# Recognition of TusB by a helical minibinder

A tyrosine stands on a helix of the bacterial sulfurtransferase complex subunit TusB, offering an aromatic ring amid aliphatic and charged neighbours. This surface is the target of a 91-residue minibinder.

Target sequence: MSNLYLVDKIYGQNGLKIAQSDPDAKVVLIQDGVYLDASALAAKGAKVYAVAPDVERRGLSGKLSGSVEIIDYDQLVDLIVANKVINFA

Starting binder: SVRETAREIAEGLLRLKSLAEAKRRRGDFETADIEQTMLEIYDNFFGVKVSKKPEGENISADEIVEHIMASGRDDLEGPLTFLLALLKRLA

All structures and binding outcomes here are computed, and none is measured. Each step mutates the baseline, meaning the best design so far.

## 1. I41->V and G78->K

Binder I41, on helix 2, rests against target N87, while G78, on helix 4, forms a backbone hydrogen bond with target Y73. The pair of mutations is predicted to be a large regression from the baseline. No reliable pose emerges. Lost packing at 41 or crowding at 78 could be responsible.

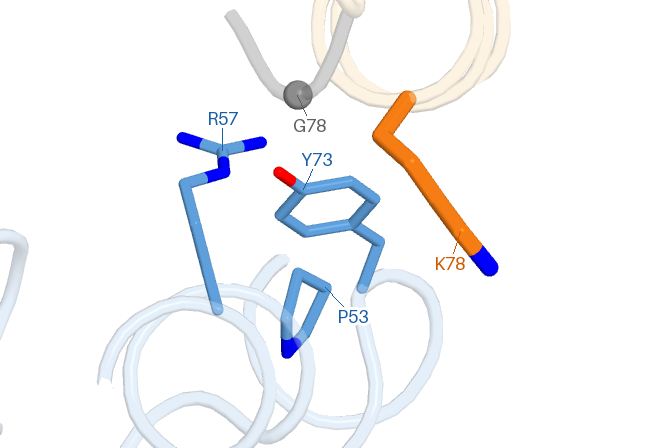
G78->K near target P53, R57 and Y73, with the old side chain gray, the new one orange and target residues blue. The close-ups each come from a single predicted structure, whose polar contacts are dashed; some don't hold up in repeat predictions, and the text doesn't count them.

## 2. I41->F

The isoleucine against target N87 now changes alone. The modelled complex binds far more tightly than the baseline, and F41 is kept. The ring reaches target I30 and A89 as well as N87, and binder M38, F82 and L86 gain contacts with target L6, I30 and I80, respectively. It probably fills space that isoleucine leaves empty, seating both helices better.

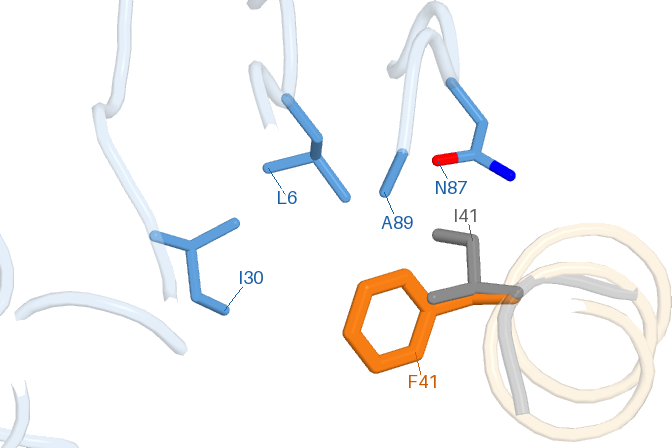
I41->F among target L6, I30, N87 and A89.

## 3. G78->D and F82->L

Binder G78 bonds to target Y73, and F82, a turn along helix 4, lies against target I30, Y73, L76, V77 and I80. Predicted binding is impaired. The new aspartate pairs with target R57 but sits near the like-charged D54, while leucine retains only Y73 and L76. Either repulsion or thinner packing may outweigh the salt bridge.

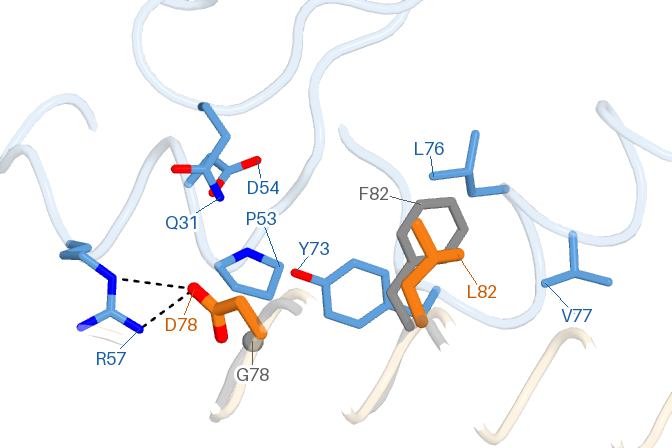
G78->D and F82->L with target D54, R57, Y73, L76 and V77.

## 4. G78->N and F82->Y

The same glycine and phenylalanine, both touching target Y73, take on polar groups. The prediction is a large step back from the baseline. The variant has no dependable pose, so a crowded amide and a buried hydroxyl remain only possible causes.

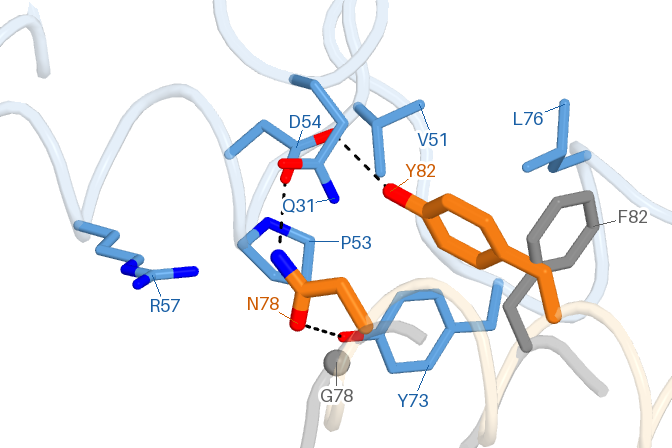
G78->N and F82->Y with target Q31, D54, R57, Y73 and L76.

## 5. F45->Q

Binder F45, on helix 2, leans on Q31 in a target loop. The variant is expected to bind more tightly than the baseline, and Q45 is carried forward. Glutamine hydrogen-bonds to target D8 and Q31. Binder N44 also gains a bond to the backbone of target A89, and binder R73 one to Q31. An amide seems to suit this polar patch better than a ring.

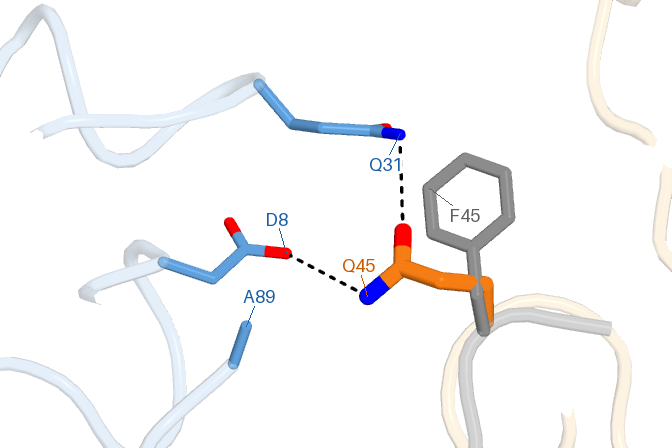
F45->Q beside target D8, Q31 and A89.

## 6. L84->E and R89->K

On binder helix 4, L84 has no lasting target contact, while R89 lies across target V77 and V81 and forms a salt bridge with target D78. Computed binding is essentially unchanged, so the baseline stands. Lysine keeps arginine's contacts and E84 gains none. A salt bridge from binder D74 to target R57 disappears without evident net cost.

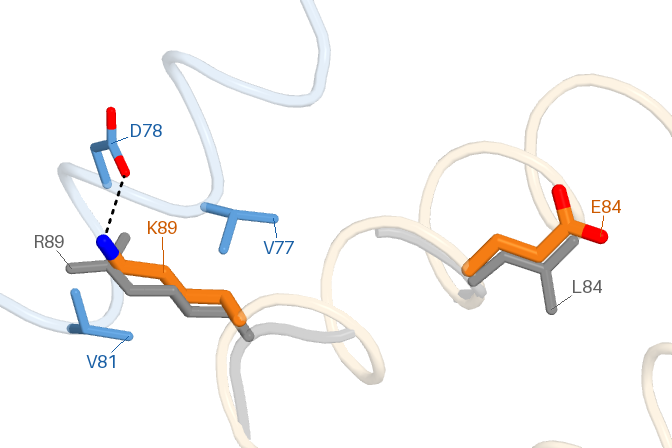
L84->E and R89->K with target V77, D78 and V81.

## 7. A22->E and R89->K

Binder A22, on helix 1, is away from the target, and R89 again starts on target V77, D78 and V81. The prediction is no appreciable change from the baseline. E22 finds no target partner, and K89 preserves the packing and salt bridge, plausibly because it too carries a positive charge on a long stem.

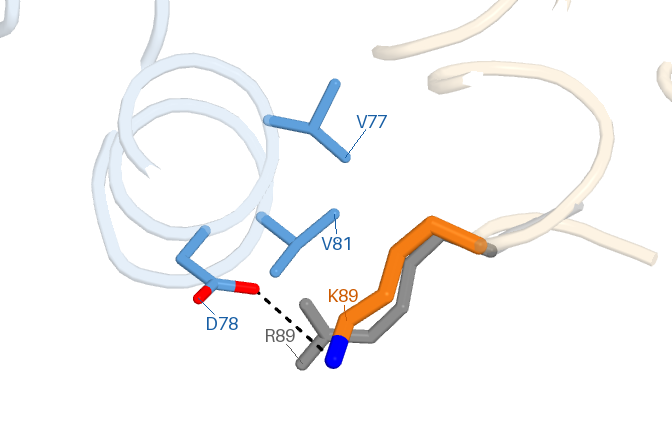
R89->K beside target V77, D78 and V81.

## 8. V2->E and G78->S

Binder V2, on helix 1, makes no regular target contact, whereas G78 bonds to target Y73. The modelled complex binds about as tightly as the baseline. E2 stays off the interface and serine retains the backbone bond, though binder L86 leaves target I80. There appears to be room for a small side chain at 78.

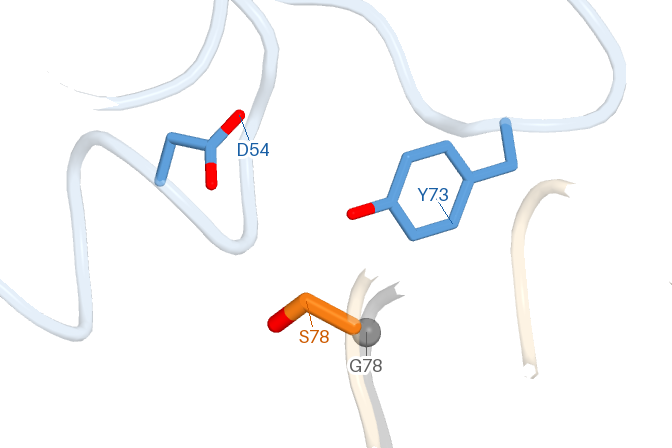
G78->S near target D54 and Y73.

## 9. R89->K

The binder arginine spanning target V77, D78 and V81 is mutated alone. Predicted binding is about the same. Lysine holds those partners, although the bonds from binder N44 to target A89 and from binder R73 to target Q31 lapse. This result suggests that L84->E and A22->E are also close to neutral.

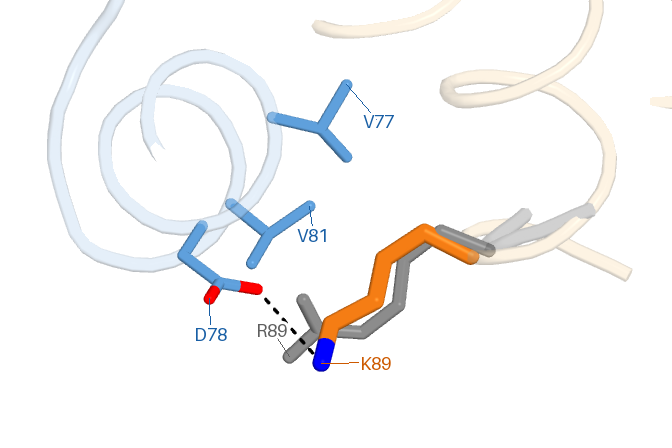
R89->K against target V77, D78 and V81.

## 10. T37->E

Binder T37, on helix 2, sits against V85 on a target strand. The mutation is a predicted regression from the baseline. Glutamate only grazes target V85 and N87. A flexible, charged side chain probably covers valine less well than compact, branched threonine.

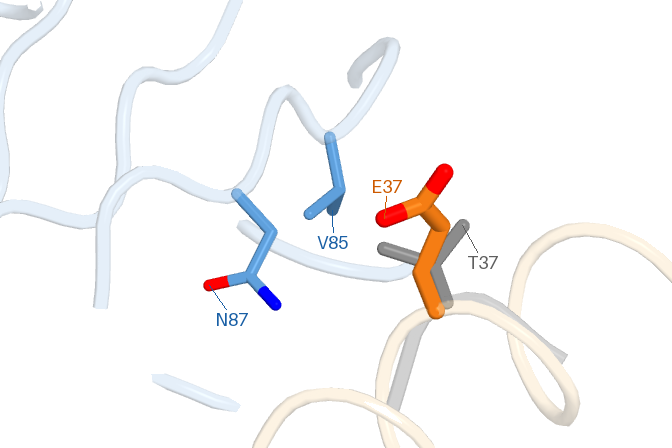
T37->E near target V85 and N87.

## 11. I34->E and M38->A

On binder helix 2, I34 meets target V81, and M38 reaches target L6 and I80. The variant is computed to bind far less tightly than the baseline. It cannot be placed with confidence. Both mutations remove nonpolar surface, a likely cause, but their shares cannot be separated.

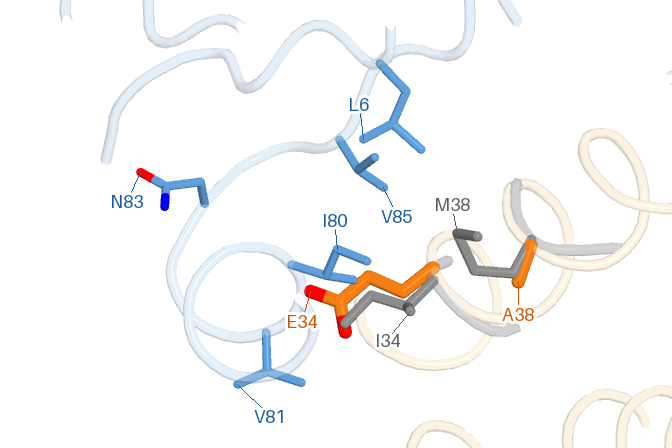
I34->E and M38->A laid onto the earlier design's pose, with target L6, I80, V81, N83 and V85.

## 12. R89->N

Binder R89 covers target V77 and V81 while pairing with target D78. With asparagine, predicted binding is impaired. Only the V77 contact survives. Unlike lysine, the short, neutral amide apparently lacks the reach and charge that this position uses.

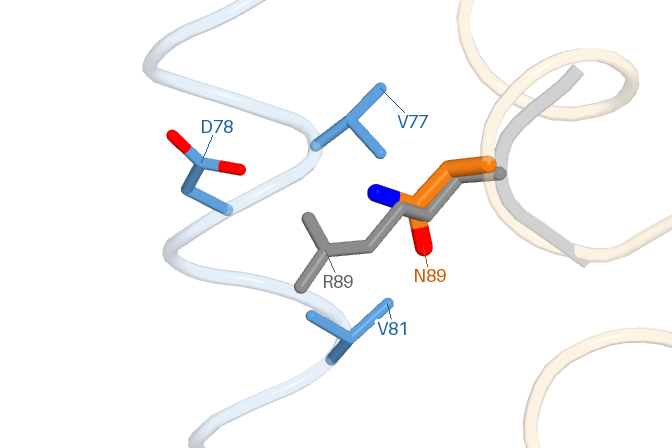
R89->N with target V77, D78 and V81.

## 13. G78->V and R89->H

Binder G78 bonds to target Y73, and R89 engages target V77, D78 and V81. Together the mutations give a large predicted regression. The new valine touches target R57 in place of Y73, and histidine keeps both target valines but loses the salt bridge. Binder N44 and R73 lose their hydrogen bonds too. Branching at 78 and loss of charge at 89 may both contribute.

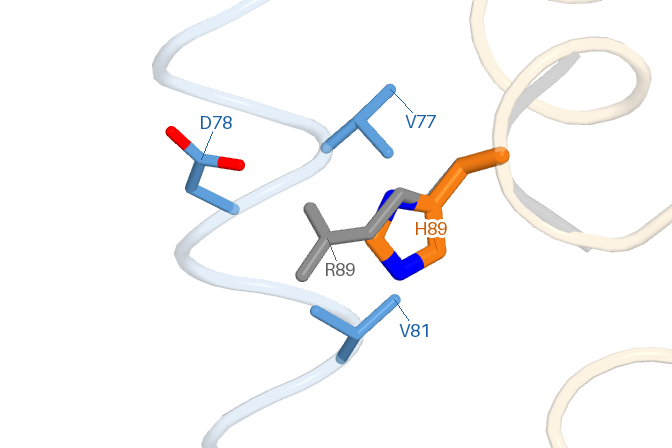
R89->H with target V77, D78 and V81.

## 14. A22->E and V48->L

Neither binder A22, on helix 1, nor V48, in a loop, touches the target consistently. The modelled complex binds more tightly than the baseline, and both mutations are kept. The contacts do not explain this: neither new residue engages the target, and binder L86 loses target I80. Since A22->E seems neutral in step 7, V48->L is the likelier contributor, though it is not tested alone.

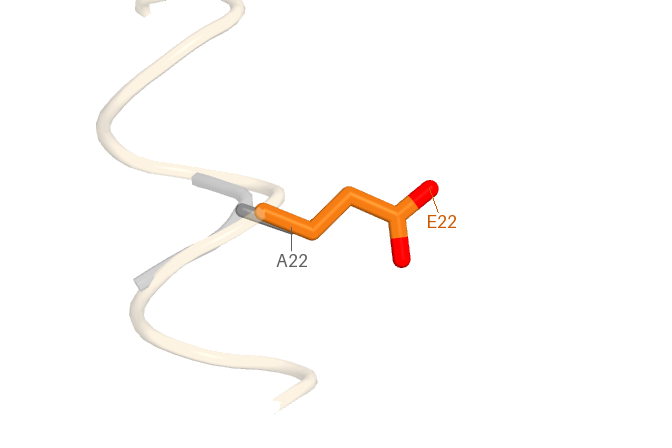
A22->E, with no target residue near enough to draw.

## 15. F82->I

In this baseline, binder F82 lies against target Y73, L76, V77 and I80. Computed binding is impaired. Isoleucine reaches only Y73 and L76, while binder M38 loses target L6 and G78 its bond to Y73. New contacts from binder I34, Q45 and A85 to target V81, Q31 and V77, respectively, apparently cannot replace the ring's broad coverage.

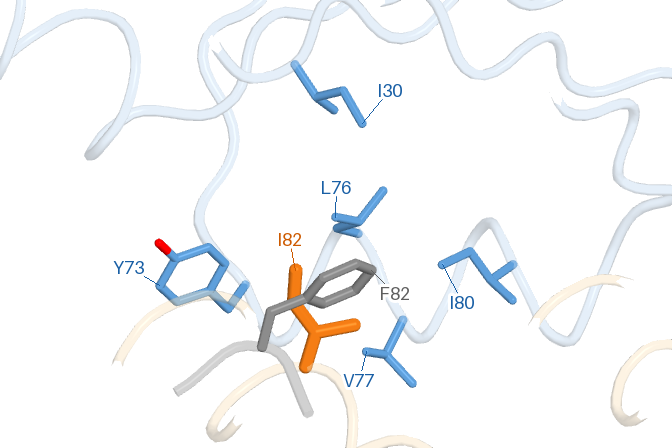
F82->I among target I30, Y73, L76, V77 and I80.

## 16. F82->L

The same ring, resting on the target helix from Y73 to I80, gives way to leucine. The prediction is a regression from the baseline. Again only target Y73 and L76 remain in reach, and binder G78 loses its bond, although L86 regains target I80. Hydrophobicity alone seems insufficient here, and this mutation could account for the loss in step 3.

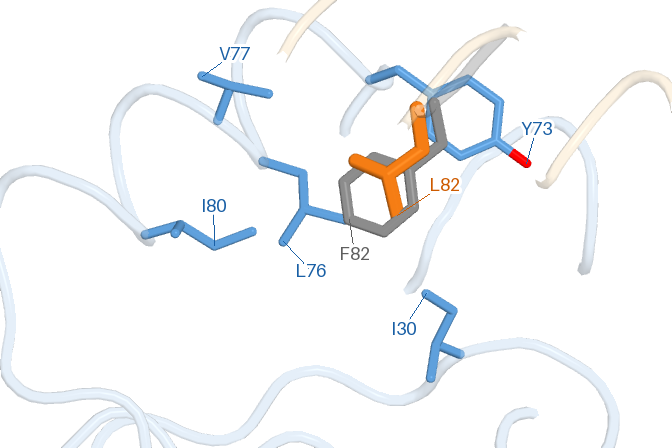
F82->L among target I30, Y73, L76, V77 and I80.

## 17. R89->K

Binder R89, still on target V77, D78 and V81, becomes lysine in the baseline carrying E22 and L48. The variant is expected to bind about as tightly, and arginine stays. Packing and salt bridge persist, again suggesting that either long, basic residue serves.

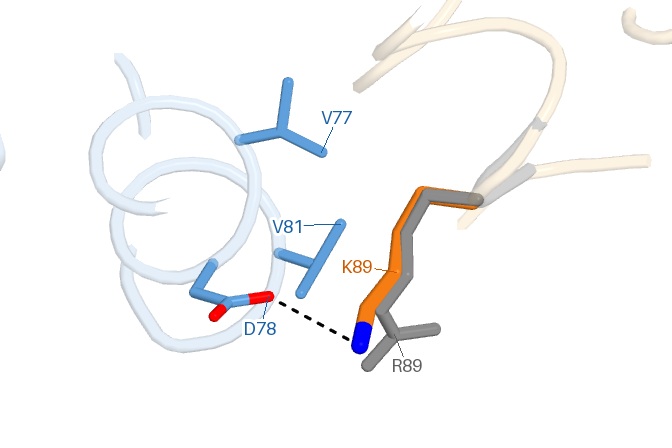
R89->K alongside target V77, D78 and V81.

## 18. F41->S

Binder F41 nestles among target I30, N87 and A89. Predicted binding is weakened. Serine hydrogen-bonds to N87 but gives up the packing. Binder R73 gains a salt bridge to target D8, while binder D74 loses its bridge to target R57. The new polar contacts probably fail to repay the loss of buried surface.

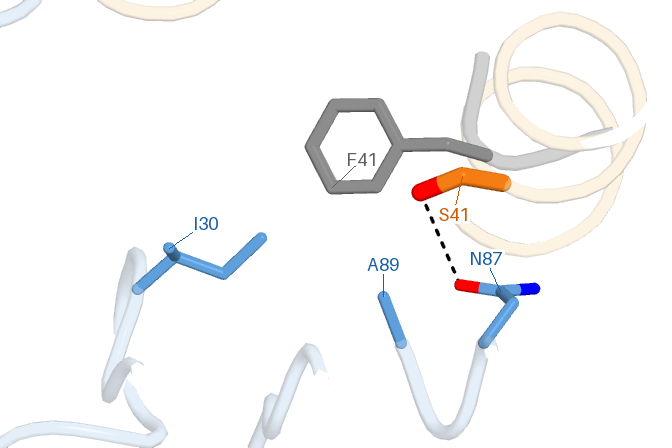
F41->S with target I30, N87 and A89.

## 19. L80->Y

Binder L80, on helix 4, has no persistent target partner. The prediction is no real change from the baseline, which is retained. Tyrosine also stays clear of the target, presumably facing away from it, although binder M38 loses contact with target L6.

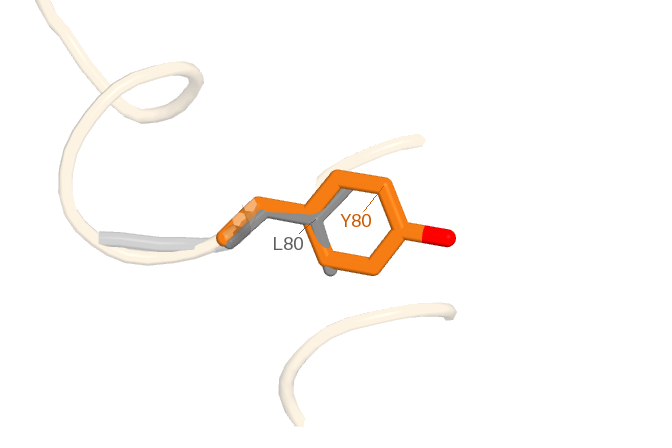
L80->Y, with no target residue near enough to draw.

## The resulting design

The best design is that of step 14, carrying A22->E, I41->F, F45->Q and V48->L. It is predicted to bind far better than the start, with a confidently modelled interface.

Final binder: SVRETAREIAEGLLRLKSLAEEKRRRGDFETADIEQTMLEFYDNQFGLKVSKKPEGENISADEIVEHIMASGRDDLEGPLTFLLALLKRLA

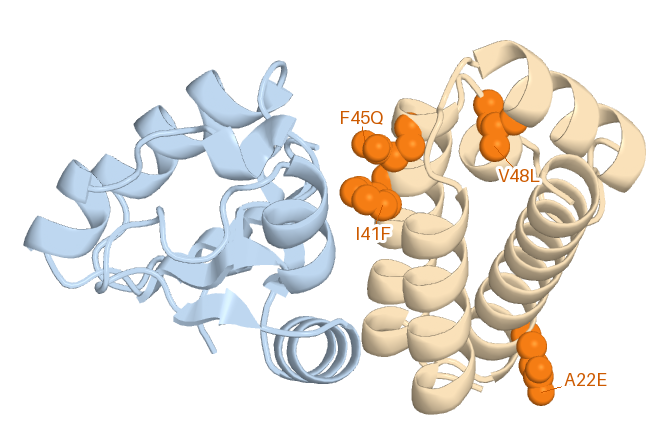
The whole final complex, with the target pale blue, the binder pale orange and side chains that differ from the start as orange spheres.

## What TusB wants from a binder

The predictions favor a nonpolar core built on two phenylalanines: binder F41 against target I30, N87 and A89, and binder F82 against target Y73, L76, V77 and I80. Binder T37, M38, T81 and L86 extend this packing, and glycine or serine at 78 preserves the backbone bond to target Y73.

At the rim, they favor arginine or lysine at binder position 89, crossing two target valines to reach target D78. Binder D74 and D75 pair with target R57, and binder N44 and R73 supply hydrogen bonds. Glutamine is preferred to phenylalanine at 45, although its own bonds do not persist in the final model. E22 and L48 help as a pair, for reasons the contacts leave open.

The predictions disfavor serine at 41, leucine or isoleucine at 82, glutamate at 37, asparagine at 89, and stripping nonpolar surface from 34 and 38 together. Residues larger than serine at 78 also warrant caution, though each is tried only alongside another mutation.